Biochemist: The target is a CheW-like domain-containing protein from Agaricicola taiwanensis, possibly just one domain of it.

Target sequence: MQSNVFAVFEVNGTSCALRTDEVAEFLPLPRLSRPPSLPRMIAGFLNLAGTAIPVIDMDALLGSSRDALAEPGPYAHLILTRPAAGQKTVALLVKRVSEVISSKEAPQPVSDDKTLNGCVSGIIEIGSRSVHILASERLLLEAERQELAALTAAAQVRLGEWHVTH

Starting minibinder, 78 residues: EEVVSEEGLTVTLDGNTVTVTTPDGTVSEEVDAQPDTLYRIKLSEDLVLYVELELVDDEVVVIPLAIRPASPFGFRIR

Structure prediction before any mutation:
Amino acid sequence: MQSNVFAVFEVNGTSCALRTDEVAEFLPLPRLSRPPSLPRMIAGFLNLAGTAIPVIDMDALLGSSRDALAEPGPYAHLILTRPAAGQKTVALLVKRVSEVISSKEAPQPVSDDKTLNGCVSGIIEIGSRSVHILASERLLLEAERQELAALTAAAQVRLGEWHVTH
Amino acid sequence: EEVVSEEGLTVTLDGNTVTVTTPDGTVSEEVDAQPDTLYRIKLSEDLVLYVELELVDDEVVVIPLAIRPASPFGFRIR
Repeated sequence: MQSNVFAVFEVNGTSCALRTDEVAEFLPLPRLSRPPSLPRMIAGFLNLAGTAIPVIDMDALLGSSRDALAEPGPYAHLILTRPAAGQKTVALLVKRVSEVISSKEAPQPVSDDKTLNGCVSGIIEIGSRSVHILASERLLLEAERQELAALTAAAQVRLGEWHVTH
Repeated sequence: EEVVSEEGLTVTLDGNTVTVTTPDGTVSEEVDAQPDTLYRIKLSEDLVLYVELELVDDEVVVIPLAIRPASPFGFRIR
């Protein structure tokens, strides 16, 4: 039986969560590499000890308008995901992680038209709040995943250029 | 290299070695000295220091960002 432990954060004012077994680490937000012409949901690339990791702006990914951009606040965090076999990790930019909680209740199912493009796998109630459980493997469409992989490979190559010049 | 100090914690970068000195001891981590890179420095079984390397005035400096519990389940905001 999977643990019902969730990392809770906000996306566009909506309470969201990931199961902690999908979370590898909570990181502070460093400077990100931002080459030109990135899709709006890509905040940039994290260099984590020499490995380029794409950073997804969760407000941009799940917002109703992709023209709206949110600036990260002073408490912004990265949630480094633990990918399923055969998938690459990404980091999720959120304004803050508000808490890590356990829930005795299993998440309630959601209707297809309320799944935020299929990202929401369930809802749990915490106090008076409804918290939308996201499934990290559903955050990106396959075409978006492939584009991200190409952009990440390019970012990784750019990191290698430091060694050549120094 | 730059020496960055705050209340009982000193962080230095010498070549490719980041060294953190606390009242409880000294920990070192080998890094690539590449700017705009995030590294983890394990301070103890309970604590991790996150540092970023940055280029300031043509020198690579080490900037401490956060100290976090080593376990993700210890990260709580109440």

Where does the binder sit?

Structural biologist: Across the target's E25 to R31 stretch and its strand and loop from L46 to A49. Binder loops also reach the helix bearing W162 and H163, and the surface around V5, H77 and V97. Every structure and binding outcome here is computed, and none is measured.

Biochemist: Is the binder replacement R40M an upgrade?

Structural biologist: No, a large predicted downgrade. On a binder strand, R40 forms a salt bridge with target E25 and rests against target L48. Neutral methionine only grazes E25, and binder Y50 also loses its packing against that glutamate. The missing charge pair probably explains much of the damage.

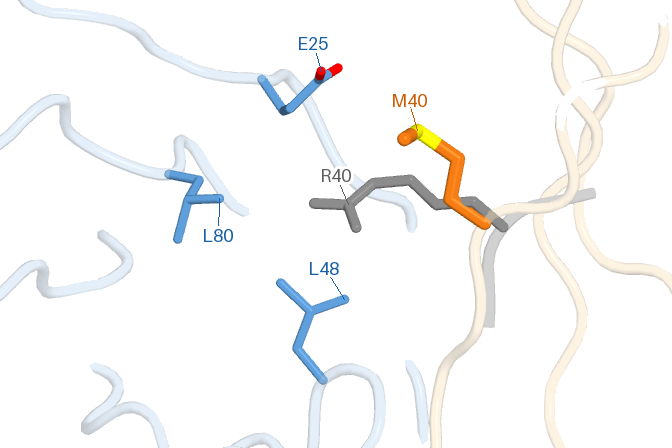
R40M near target E25, L48 and L80, with the old side chain gray, the new one orange and target residues blue. Dashes in these pictures mark polar contacts in a single prediction; the text goes by what most predictions agree on, which may be fewer bonds.

Biochemist: Does Y50L tend to improve or spoil binding?

Structural biologist: It is predicted to spoil it badly. Binder Y50, on the next strand, hydrogen-bonds to target E25 and lies against E25, L27 and P28. Leucine lacks both ring and hydroxyl, and the mutant cannot be placed reliably on the target.

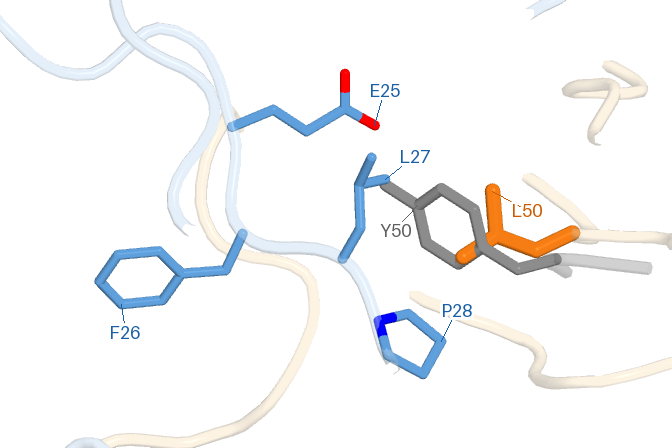
Y50L beside target E25, F26, L27 and P28.

Biochemist: Does I77Y hurt binding?

Structural biologist: No, modelled binding is essentially unchanged. I77 sits in a binder loop with no consistent target contact, and tyrosine merely brushes target V100, apparently too little to matter. The starting design remains the running best.

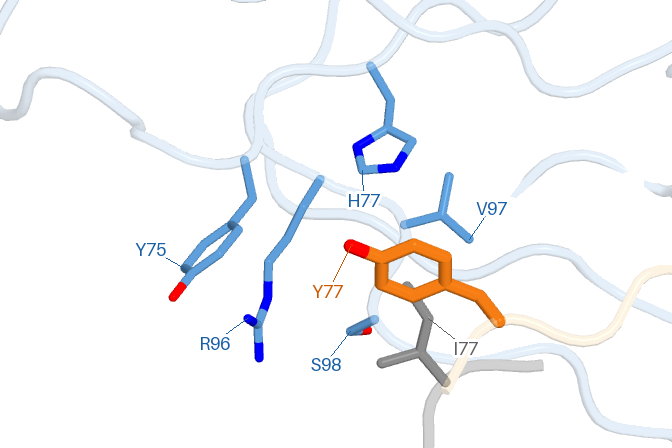
I77Y near target Y75, H77, R96, V97 and S98, with the old binder overlaid on the new pose.

Biochemist: Is L38I an upgrade?

Structural biologist: No, a severe downgrade in the predictions. Binder L38 nestles among target L27, P30, L46 and L48, while its backbone hydrogen-bonds to those of target N47 and A49. Isoleucine yields no trustworthy binding arrangement. It is similarly hydrophobic, but branching nearer the backbone may disturb both the fit and the strand pairing.

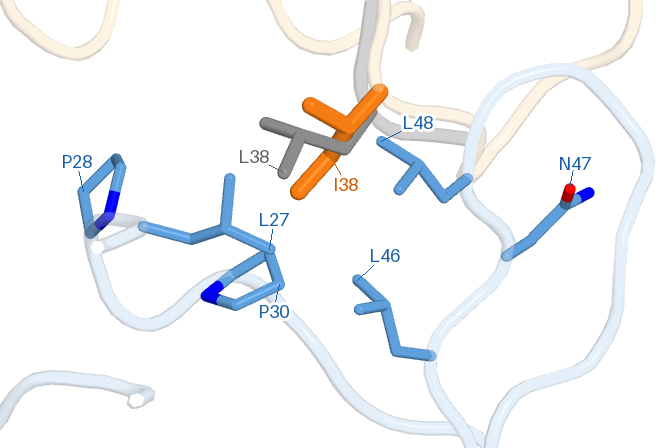
L38I among target L27, P28, P30, L46, N47 and L48.

Biochemist: Tell me whether Y50A improves or spoils binding.

Structural biologist: It greatly spoils predicted binding, leaving the binder's placement uncertain. A methyl group presumably can neither cover target L27 and P28 as the tyrosine does nor reach target E25.

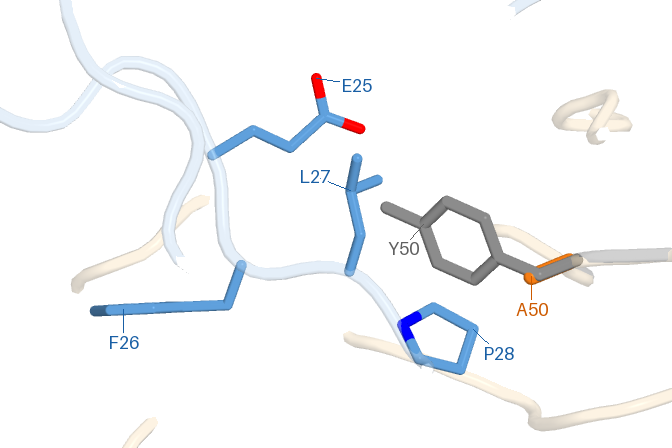
Y50A with target E25, F26, L27 and P28.

Biochemist: Does L65E hurt binding?

Structural biologist: Yes, it is predicted to hurt. L65, on a binder strand, touches target P28 and P30, whereas glutamate keeps only P28. Binder L38 gains contact with P28, but binder F75 loses target F26. A charged group probably suits those nonpolar proline rings less well.

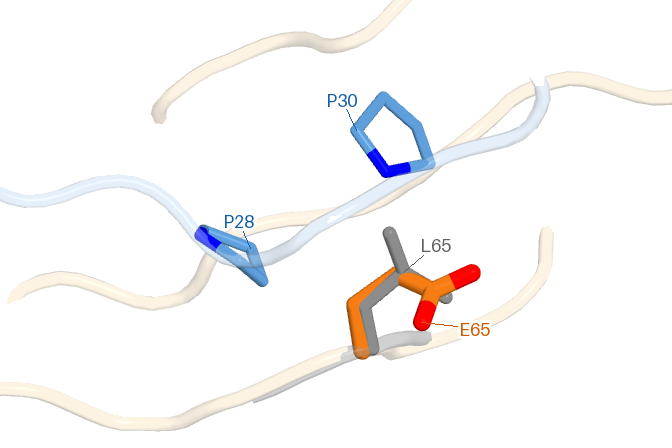
L65E beside target P28 and P30.

Biochemist: Is Y50P an upgrade?

Structural biologist: No, a large computed downgrade, with no dependable complex. Proline removes the ring that meets target L27 and P28 and the hydroxyl that meets E25. It may also distort the binder strand, though leucine and alanine suggest that losing tyrosine is enough.

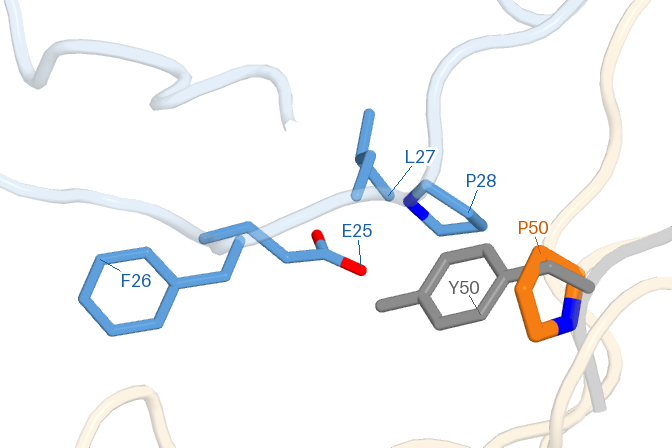
Y50P near target E25, F26, L27 and P28.

Biochemist: Does T37N tend to improve binding or spoil it?

Structural biologist: It tends to spoil modelled binding. Binder strand residue T37 hydrogen-bonds to target N47 and touches N47 and A49. Asparagine still touches both but bonds to the backbone of target A49 and G50 instead. Binder D32 and R40 lose packing against target H163 and L48, respectively, so the new bonds may cost some fit elsewhere.

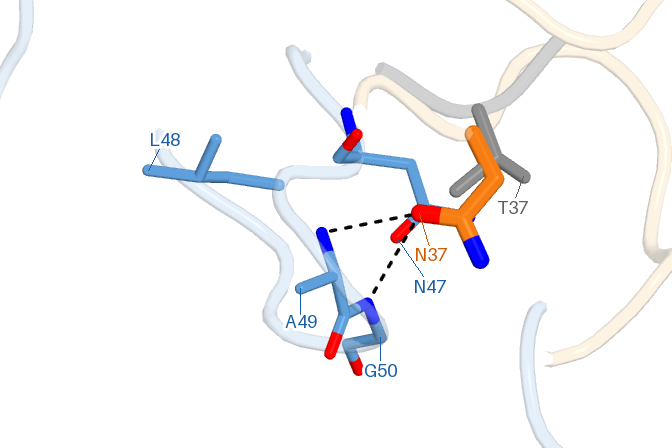
T37N alongside target N47, L48, A49 and G50.

Biochemist: Does A33I hurt binding?

Structural biologist: Yes, predicted binding suffers. Binder loop residue A33 only grazes target W162, and isoleucine adds just a faint contact with H163. Binder Q34 trades its hydrogen bond to the target L159 backbone for bonds to N47 and H163, while binder D32 loses its packing against H163. The extra bulk seems to rearrange the loop.

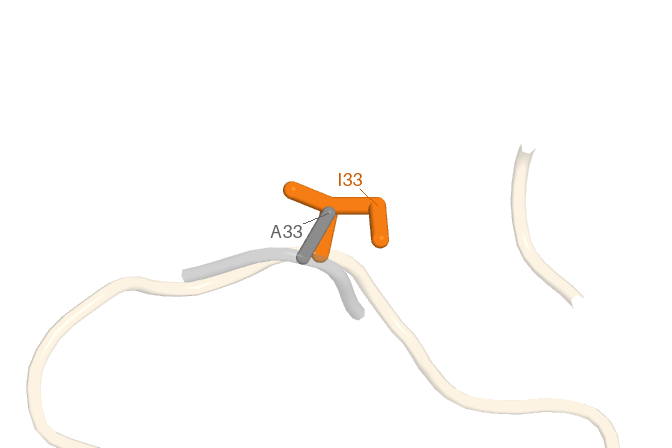
A33I, with no target residue close enough to be drawn.

Biochemist: Is F73K an upgrade?

Structural biologist: Yes, a predicted upgrade, and this mutant becomes the running best. In a binder loop, F73 contacts target V5 and T20, while lysine retains only V5. The contacts don't explain the gain, although lysine could suit a partly exposed position better.

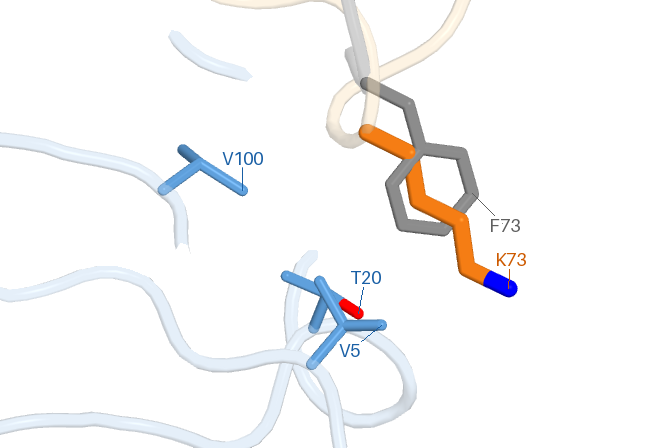
F73K near target V5, T20 and V100.

Biochemist: With K73 carried forward, does P35W improve or spoil binding?

Structural biologist: It is expected to spoil it. Binder loop residue P35 rests against target W162, but tryptophan only skims target N47 and H163. Binder Q34 also loses W162, and binder D32 its hydrogen bond to H163. Compact, rigid proline may hold this loop against the target helix.

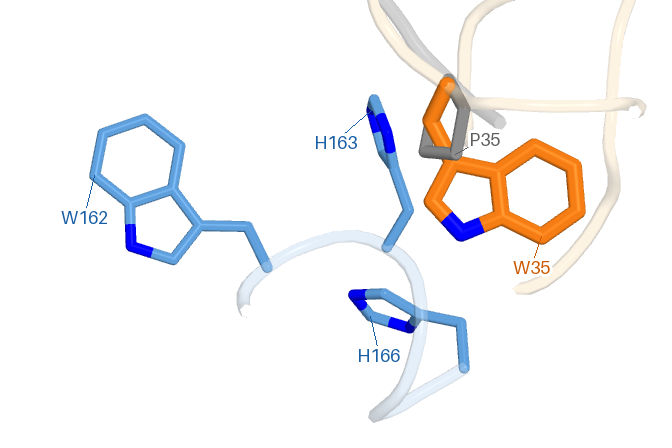
P35W with target W162, H163 and H166.

Biochemist: Does D32L hurt binding?

Structural biologist: No, computed binding is about the same. D32, in that same binder loop, touches and hydrogen-bonds to target H163, while leucine makes no lasting contact. That interaction looks dispensable, so its loss alone probably doesn't explain the earlier setbacks. The running best keeps D32.

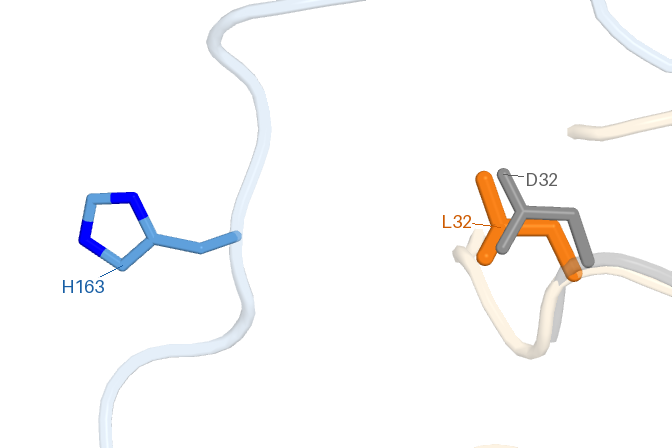
D32L near target H163.

Biochemist: Is R40Q an upgrade?

Structural biologist: No, a predicted downgrade. Glutamine still reaches target E25, but with a neutral hydrogen bond in place of arginine's salt bridge. Together with methionine, it suggests that the positive charge matters.

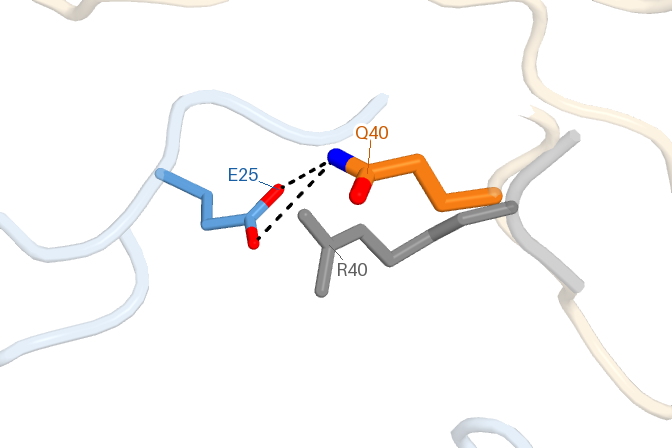
R40Q beside target E25.

Biochemist: Tell me whether E52R tends to improve or spoil binding.

Structural biologist: It tends to spoil it in the predictions. Binder strand residue E52 touches target P30 and hydrogen-bonds to the backbone of target R31. Arginine keeps only the P30 contact. Binder L38 and L65 also lose P30, and binder R68 its bond to target H77. A longer, positive side chain near R31 may push the surfaces apart.

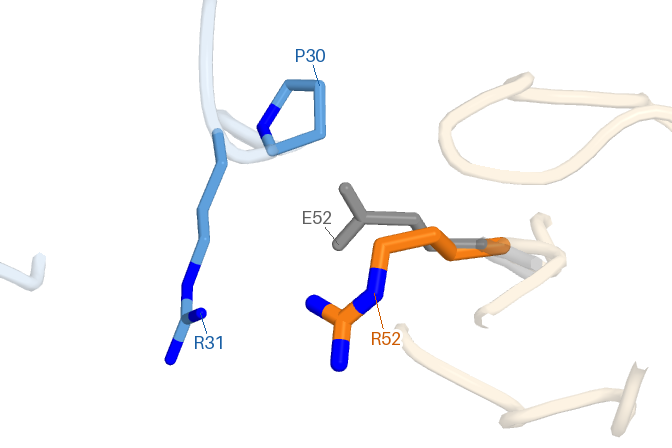
E52R beside target P30 and R31.

Biochemist: Does Y50F hurt binding?

Structural biologist: Yes, it hurts predicted binding. Phenylalanine preserves the packing against target E25, L27 and P28 but cannot hydrogen-bond to E25, which isolates the hydroxyl's contribution. The steeper losses with leucine, alanine and proline suggest that the ring matters too.

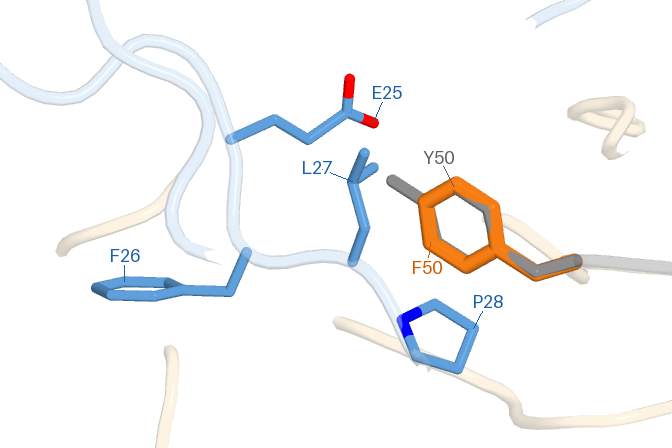
Y50F against target E25, F26, L27 and P28.

Biochemist: Is R40Y an upgrade?

Structural biologist: No, a large predicted downgrade, and the mutant has no reliable placement. Tyrosine cannot reproduce arginine's salt bridge to target E25, and its stiff ring may fit poorly there.

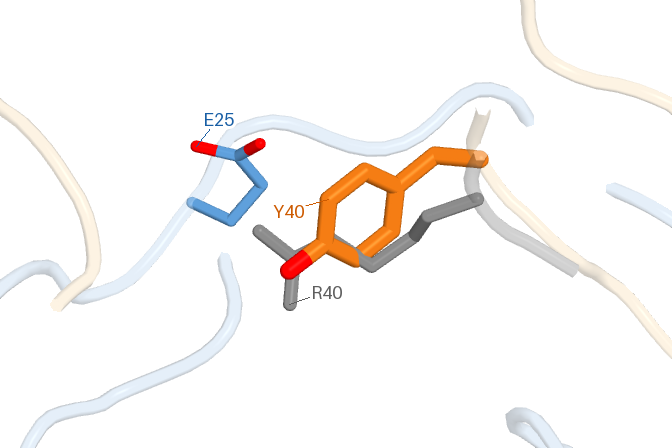
R40Y near target E25.

Biochemist: Does R68Y improve or spoil binding?

Structural biologist: It is predicted to improve it. Binder strand residue R68 hydrogen-bonds to target H77 and the backbone of target F26. Tyrosine gives up those bonds and lies across target F26, L27 and P28, a nonpolar stretch that plausibly suits an aromatic ring. Y68 joins K73 in the running best.

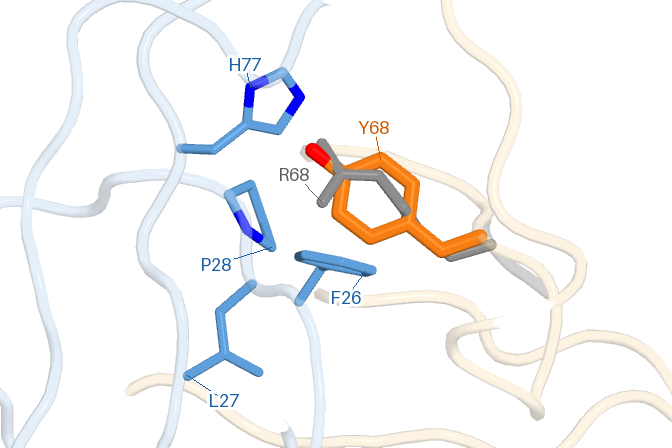
R68Y with target F26, L27, P28 and H77.

Biochemist: Does I77P hurt binding?

Structural biologist: No, it helps modelled binding, and the replacement is kept. In the running best, binder I77 now touches target H77 and R96. Proline settles against target V97, S98 and E99 instead, and binder E52 gains packing against target R31. Proline may steady the loop along that surface, whereas tyrosine made little contact in the starting design.

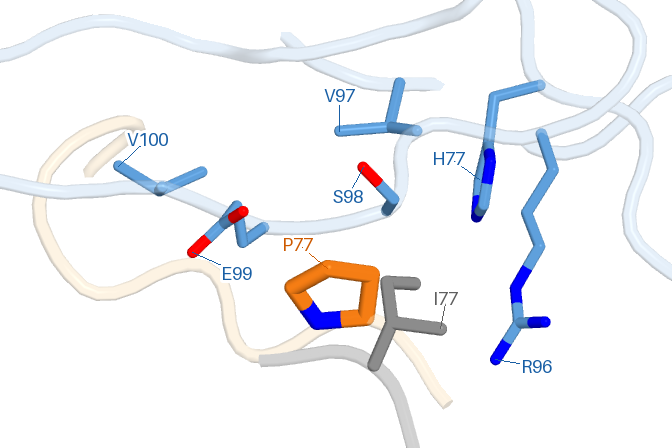
I77P near target H77 and R96 to V100.

Biochemist: Which design is best overall?

Structural biologist: The one combining F73K, R68Y and I77P. It is predicted to bind far better than the start, and its interface is modelled with confidence.

Final sequence: EEVVSEEGLTVTLDGNTVTVTTPDGTVSEEVDAQPDTLYRIKLSEDLVLYVELELVDDEVVVIPLAIYPASPKGFRPR

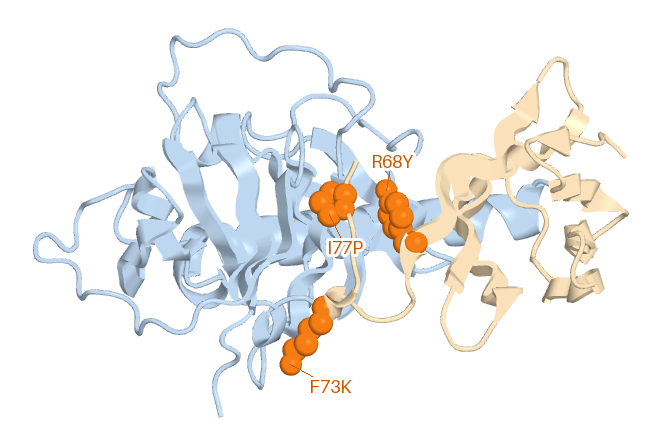
The whole final complex, with the target pale blue, the binder pale orange and side chains that differ from the start as orange spheres.

Biochemist: What does this target want from a binder?

Structural biologist: The predictions favor a core of binder L38, R40 and Y50. Leucine fits among target L27, P30, L46 and L48 while its backbone pairs with the target's. Arginine supplies a positive charge for target E25, and tyrosine offers that glutamate a hydroxyl while covering L27 and P28.

Around the core, they favor binder P35 against target W162, binder T37 bonded to target N47, acidic binder E52 beside target R31, and nonpolar binder L65 over target P28 and P30. They also prefer tyrosine at binder 68 across target F26 to P28, proline at binder 77 along target V97 to E99 and, for unclear reasons, lysine at binder 73. Binder position 32 tolerates leucine.

On the binder, they argue against neutralizing R40, stripping Y50 of its ring or hydroxyl, moving the branch point at 38, swapping T37 for asparagine, making 52 positive or 65 negative, and adding bulk at 33 or 35.